User: My target is tubulin-specific chaperone A from Giardia intestinalis, and my binder is an antibody Fv.

Target: MTEIAKKLTKEASITKRLAKDVLADAKELQCERARLEKMKSEGAEEGRLNIQTNVIKDVEESIPANLARLQKQIKAMEAVLKEAEALPTPPEKELEAAKEALKFATDTYESNKK

Starting Fv: VH: QVQLQESGPGLVKPSETLSLTCTVSGFSFDGPEDHWVRQAPGKGLEWLGVIYDGGVTDYNTPFTSRLTISVDTSKNQFSLKLSSVTAADTAVYYCARAERRYKVHWGQGTLVTVSS VL: EIVLTQSPDFQSVTPKEKVTITCRASQSVGTDLHWYQQKPDQSPKLLIKHAKILASGIPSRFSGSGSGTDFTLTINSLEAEDAATYYCQQTYDDTLTFGQGTKLEIK

What is the site like?

Expert: It is helical and highly charged. Lys6, Lys10, Lys16, Arg17 and Lys20 form a basic stretch around Ile14. Elsewhere lie acidic Asp21, Asp25, Glu28, Asp58 and Glu61, and basic Arg69 and Lys72.

Target residues carry no prefix, H: and L: mark the heavy and light chains, and numbering is sequential along each chain. All structures and binding outcomes here are predictions, with no measurements behind them.

User: Tighter or looser binding after H:Arg100Val and L:Thr31Ser?

Expert: Much tighter, as predicted, so this candidate becomes the parent sequence. In CDR-H3, arginine lies against Asp21 and Ala24, whereas valine meets Lys20 and Asp21. Removing a positive charge near Lys20 may help. H:Asp30 also gains a salt bridge to Lys16. Position L:31 makes no lasting contact either way, but its contribution isn't isolated.

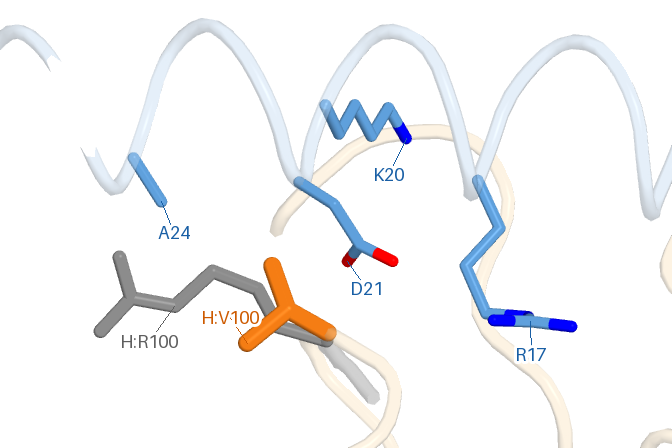
H:Arg100Val beside Arg17, Lys20, Asp21 and Ala24, with the old side chain gray, the new orange and target residues blue. Throughout, dashed lines are the polar contacts of just the one model drawn; only those that persist from model to model count as bonds in the text.

User: Is the candidate with H:Ala98Leu, L:Asp32Glu and L:Leu96Pro worth synthesizing for tighter binding?

Expert: Likely yes: predicted binding improves, and all three carry forward. In CDR-L1, the longer acid keeps the salt bridge to Arg69. H:Leu98 just reaches Arg17, and L:96 stays out of contact. The pose shifts, with H:Asp30 trading Lys16 for Lys20, so no single replacement clearly explains the gain.

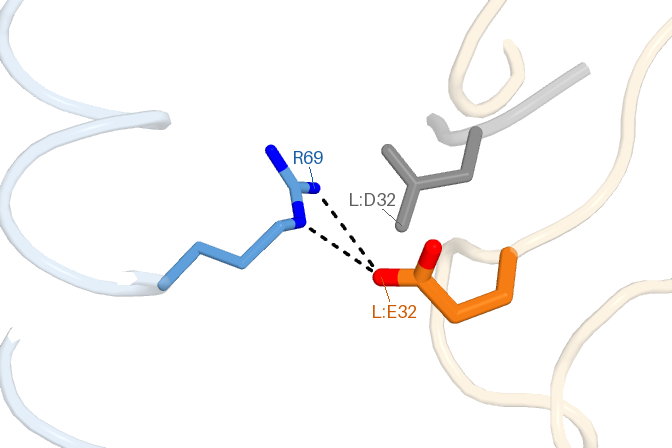
L:Asp32Glu beside target Arg69.

User: Say what H:Asp53Asn, H:Val56Tyr and L:His50Asp do to the interaction.

Expert: They loosen it greatly in the model, so the parent sequence stays. In CDR-H2, neutral H:Asn53 loses the Lys16 salt bridge and a backbone hydrogen bond with Ser13. Bulky H:Tyr56 contacts Lys6 and Lys10 instead of Lys6 and Thr9. L:Asp50 swaps packing against Arg69 for a salt bridge, which doesn't rescue the combination.

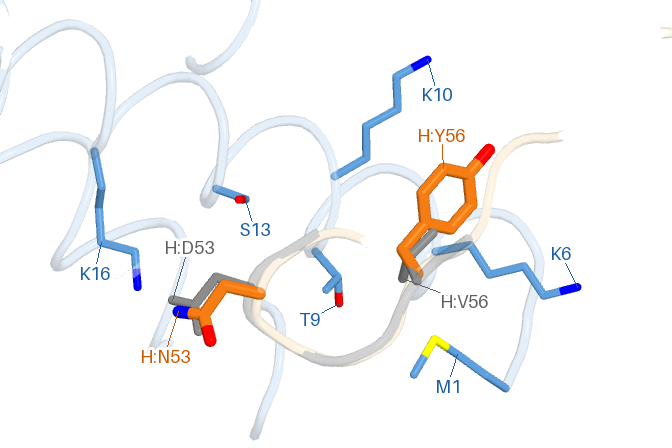
H:Val56Tyr and H:Asp53Asn near Lys6, Thr9, Lys10, Ser13 and Lys16.

User: With H:Tyr52Trp and H:Tyr102Ile, does the Fv bind less or more avidly than the parent sequence?

Expert: Far less avidly, by prediction. Tryptophan rests on Lys10 and Ile14 as tyrosine does, but neighboring H:Asp53 loses its backbone bond with Ser13, perhaps nudged by the larger ring. H:Ile102 gives up a faint Asp21 contact. Either replacement could be responsible.

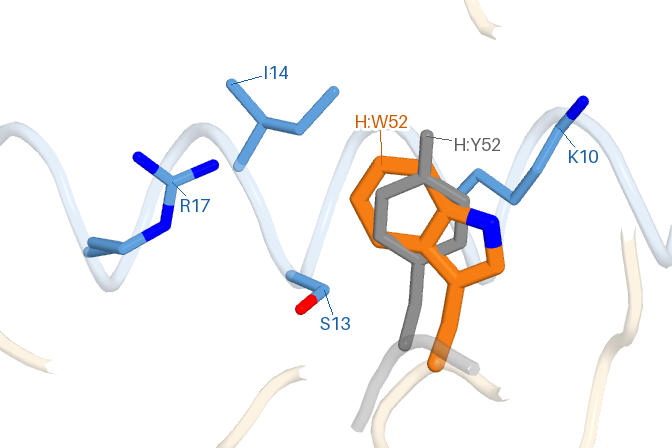
H:Tyr52Trp among Lys10, Ser13, Ile14 and Arg17.

User: H:Gly31Asp: keep or toss, binding-wise?

Expert: Keep; computed binding improves, making this the parent sequence. The CDR-H1 glycine only grazes Arg17 and Lys20, while aspartate lies against Lys16 and forms salt bridges with both Lys16 and Lys20. These lysines sit one helical turn apart, which probably lets one carboxylate serve both.

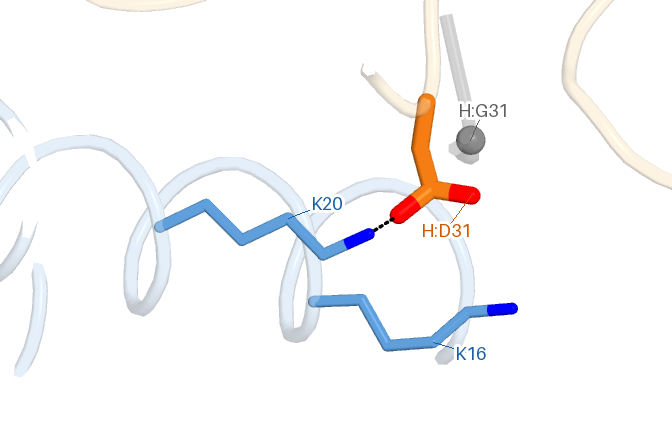
H:Gly31Asp with Lys16 and Lys20.

User: Tighter or looser after H:Leu98His and H:Arg101Asp?

Expert: Looser, the prediction says. H:Arg101 pairs with Asp25 and leans on Ala24 and Glu28. Aspartate retains the backbone hydrogen bond with Asp21 but puts negative charge near Asp25 and Glu28, suggesting repulsion. Either residue at H:98 only brushes Arg17.

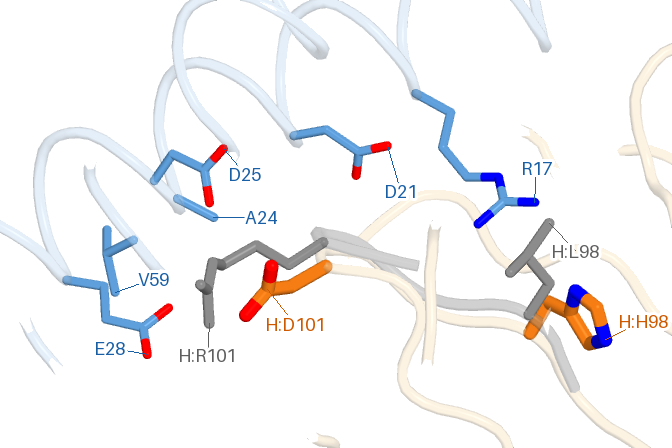
H:Arg101Asp and H:Leu98His near Arg17, Asp21, Ala24, Asp25 and Glu28.

User: Is L:His50Gln worth synthesizing if I want tighter binding?

Expert: No, it is expected to bind much worse. This CDR-L2 histidine both packs against Arg69 and hydrogen-bonds to it, whereas glutamine bonds to Asn66. The ring's fit against Arg69 seems to outweigh new contacts between L:Tyr92 and Lys72.

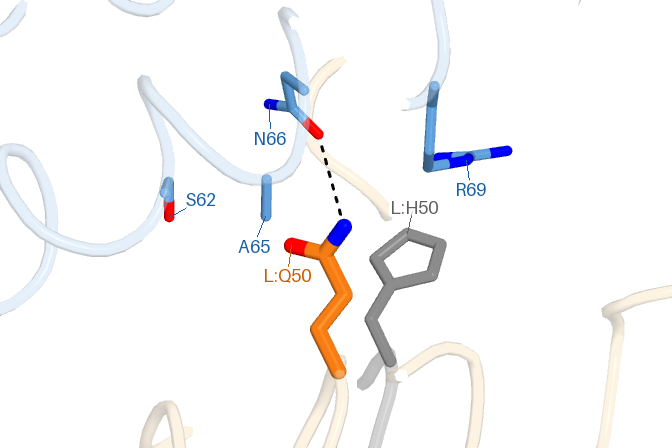
L:His50Gln among Ser62, Ala65, Asn66 and Arg69.

User: Say what H:Val56Asn does to the interaction.

Expert: It sharply loosens the modelled interaction. Valine nestles against Lys6, Thr9 and Lys10; asparagine keeps only Thr9, and H:Asp53 loses its Lys16 bridge. Lysines have nonpolar stems beneath their charged tips, and a polar amide probably suits that surface poorly.

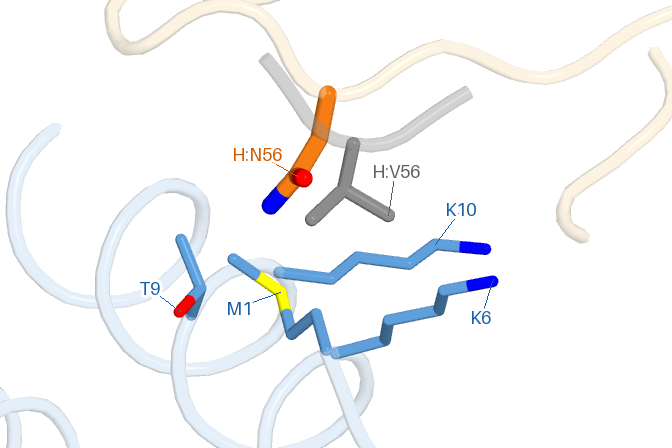
H:Val56Asn beside Met1, Lys6, Thr9 and Lys10.

User: Does the candidate with H:Asp31Ile, L:Glu32Thr and L:Asp94Tyr bind less or more avidly?

Expert: Much less avidly, as computed. Each position trades charge pairing for simple packing: H:31 at Lys16 and Lys20, L:32 at Arg69, and L:94, in CDR-L3, by leaving Lys10 for Ile14. L:His50 also loses Arg69. Together, the acids appear to suit these basic patches better.

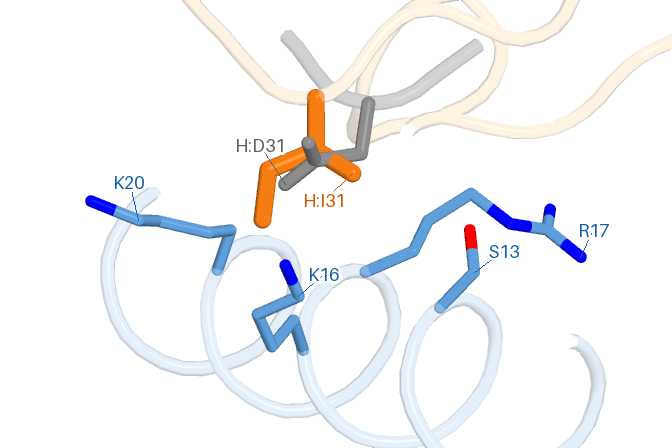
H:Asp31Ile near Ser13, Lys16, Arg17 and Lys20.

User: H:Tyr52Glu, H:Asp53Ser and H:Asp58Trp: keep or toss?

Expert: Toss; predicted binding worsens greatly. CDR-H2 gives up the ring covering Lys10 and Ile14, plus the acids paired with Lys16 and Lys10. Those losses may explain it, but the candidate cannot be placed reliably on the target, so its contacts are unknown.

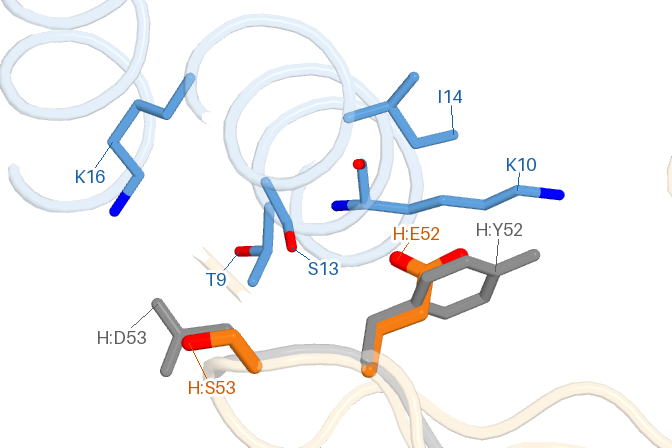
H:Tyr52Glu and H:Asp53Ser laid onto the earlier design's pose, near Lys10, Ser13, Ile14 and Lys16.

User: Tighter or looser after H:Asp53Ile and H:Arg101His?

Expert: Looser, in the model. H:Ile53 forfeits the Lys16 salt bridge and merely skims Thr9 and Ser13. H:His101 preserves arginine's packing but replaces the Asp25 salt bridge with hydrogen bonds to Asp25 and Glu28. Weaker charge pairing at either position could be the cause.

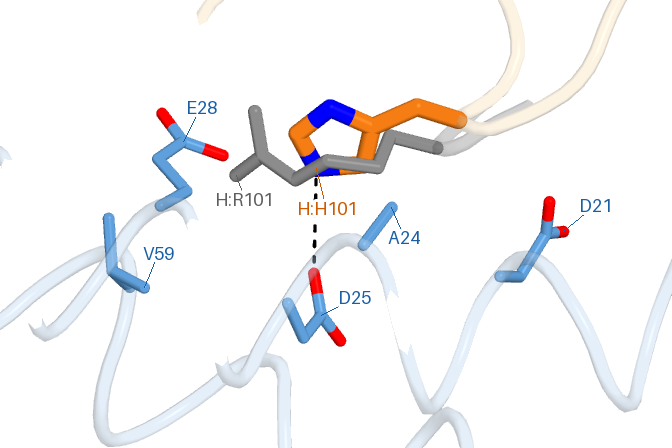
H:Arg101His among Asp21, Ala24, Asp25 and Glu28.

User: Is H:Val56Ala with H:Arg101Lys worth synthesizing for tighter binding?

Expert: Probably not; predicted binding is about the same, and the parent sequence stays. Alanine maintains valine's contacts with Lys6, Thr9 and Lys10, while lysine pairs with Glu28 instead of Asp25. Preserving each position's chemistry may be why the pair is tolerated.

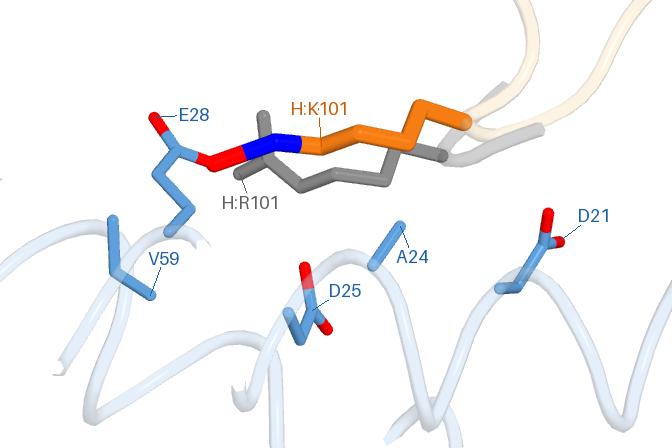
H:Arg101Lys among Asp21, Ala24, Asp25 and Glu28.

User: Say what H:Asp58Gln and L:Leu54Arg do to the interaction.

Expert: They tighten it, by prediction, and both join the parent sequence. The CDR-L2 leucine hardly reaches the target's Asp58, whereas arginine lies against it and forms a salt bridge. H:Gln58 gives up a bridge to Lys10. The new pairing plausibly outweighs that loss, though neither replacement is isolated.

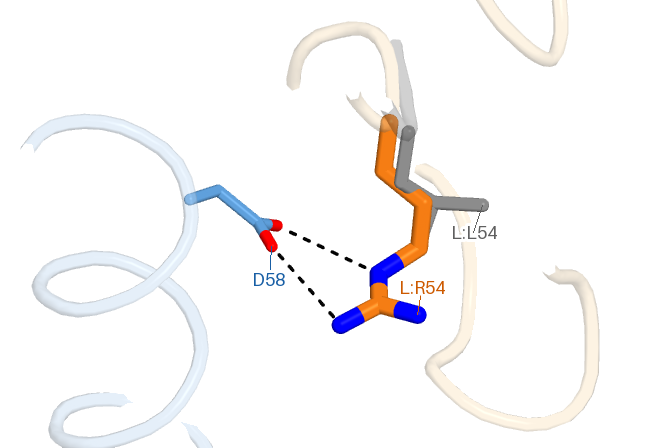
L:Leu54Arg beside target Asp58.

User: With H:Val56Ala, L:Ile53Thr and L:Arg54Leu, is binding less or more avid?

Expert: Less avid, as modelled. H:Ala56 again keeps valine's contacts, so CDR-L2 is the likelier cause. There, L:Thr53 loses isoleucine's packing against Glu61 and Ser62, L:Leu54 loses target Asp58, and L:His50 no longer hydrogen-bonds to Arg69.

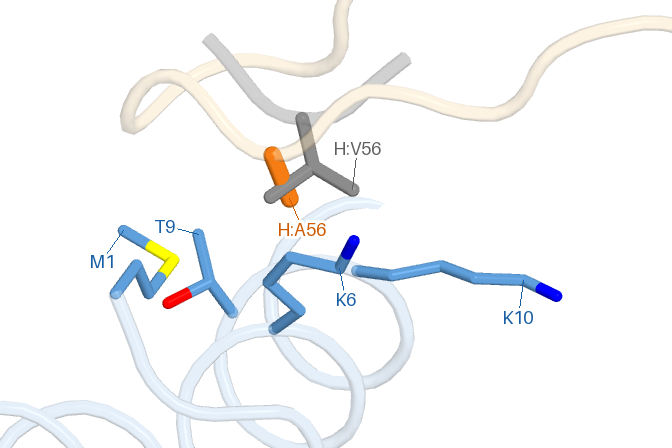
H:Val56Ala beside Met1, Lys6, Thr9 and Lys10.

User: H:Asp31Trp, H:Tyr52Asp and L:Glu32Phe: keep or toss?

Expert: Toss; computed binding is far worse. H:Trp31 and L:Phe32 touch Lys20 and Arg69, respectively, but cannot form the acids' salt bridges. H:Asp52 bonds to Ser13 instead of covering Lys10 and Ile14. The pose shifts, and H:Asp30 and H:Asp53 lose their bridges too, so the damage looks widespread.

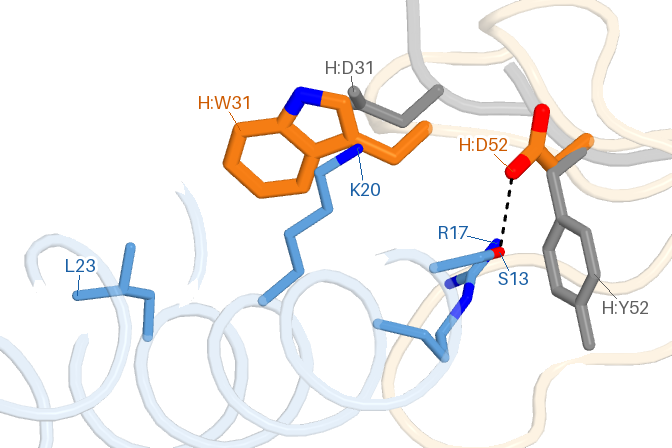
H:Asp31Trp and H:Tyr52Asp near Ser13, Arg17, Lys20 and Leu23, with the old binder laid onto the new pose.

User: Tighter or looser after H:Tyr52Asp and L:His50Glu?

Expert: Far looser, by prediction. Acids replace the tyrosine against Lys10 and Ile14 and the histidine against Arg69. The resulting pose is too uncertain to read contacts from, but opposite charge alone seems a poor substitute for these rings.

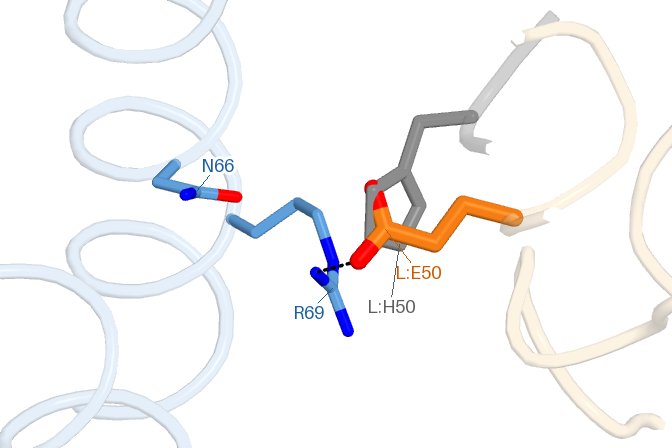
L:His50Glu near Asn66 and Arg69.

User: Is H:Tyr52Phe with L:Tyr92Phe worth synthesizing for tighter binding?

Expert: Probably not; modelled binding is essentially unchanged, so neither carries forward. H:Phe52 still covers Lys10 and Ile14, suggesting the hydroxyl is dispensable, and H:Gln58 gains a hydrogen bond to Lys10. L:Phe92 loses only a marginal Lys72 contact.

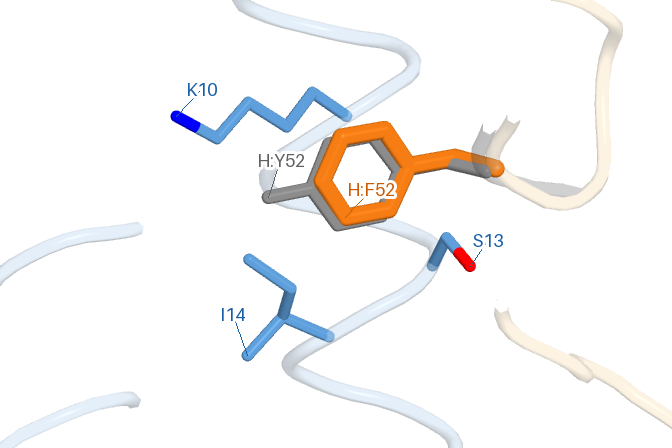
H:Tyr52Phe beside Lys10, Ser13 and Ile14.

User: Which candidate is best overall, and what does this target want?

Expert: The best carries H:Gly31Asp, H:Asp58Gln, H:Ala98Leu, H:Arg100Val, L:Thr31Ser, L:Asp32Glu, L:Leu54Arg and L:Leu96Pro. It is predicted to bind far better than the starting Fv, with a confidently modelled interface.

Final Fv: VH: QVQLQESGPGLVKPSETLSLTCTVSGFSFDDPEDHWVRQAPGKGLEWLGVIYDGGVTQYNTPFTSRLTISVDTSKNQFSLKLSSVTAADTAVYYCARLEVRYKVHWGQGTLVTVSS VL: EIVLTQSPDFQSVTPKEKVTITCRASQSVGSELHWYQQKPDQSPKLLIKHAKIRASGIPSRFSGSGSGTDFTLTINSLEAEDAATYYCQQTYDDTPTFGQGTKLEIK

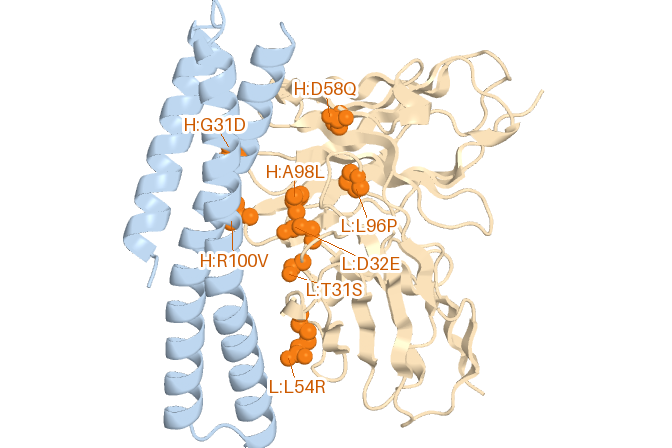
The whole final complex, target pale blue and binder pale orange, with side chains that differ from the start as orange spheres.

The predictions favor matching charge patch by patch. Acids at H:30, H:31, H:33 and H:53 meet the cluster of Lys16, Arg17 and Lys20, while L:Asp94 pairs with Lys10 and L:Glu32 with Arg69. Positive side chains suit the acidic areas: arginine or lysine at H:101 near Asp25 and Glu28, L:Lys52 at Glu61, and L:Arg54 at target Asp58.

They also favor particular shapes: tyrosine or phenylalanine at H:52, a small nonpolar residue at H:56, histidine at L:50, and probably valine at H:100. They argue against an acid at H:101, asparagine at H:56, stripping the acids from H:31, H:53 or L:32, and exchanging the rings at H:52 and L:50 for acids merely because a positive charge is nearby.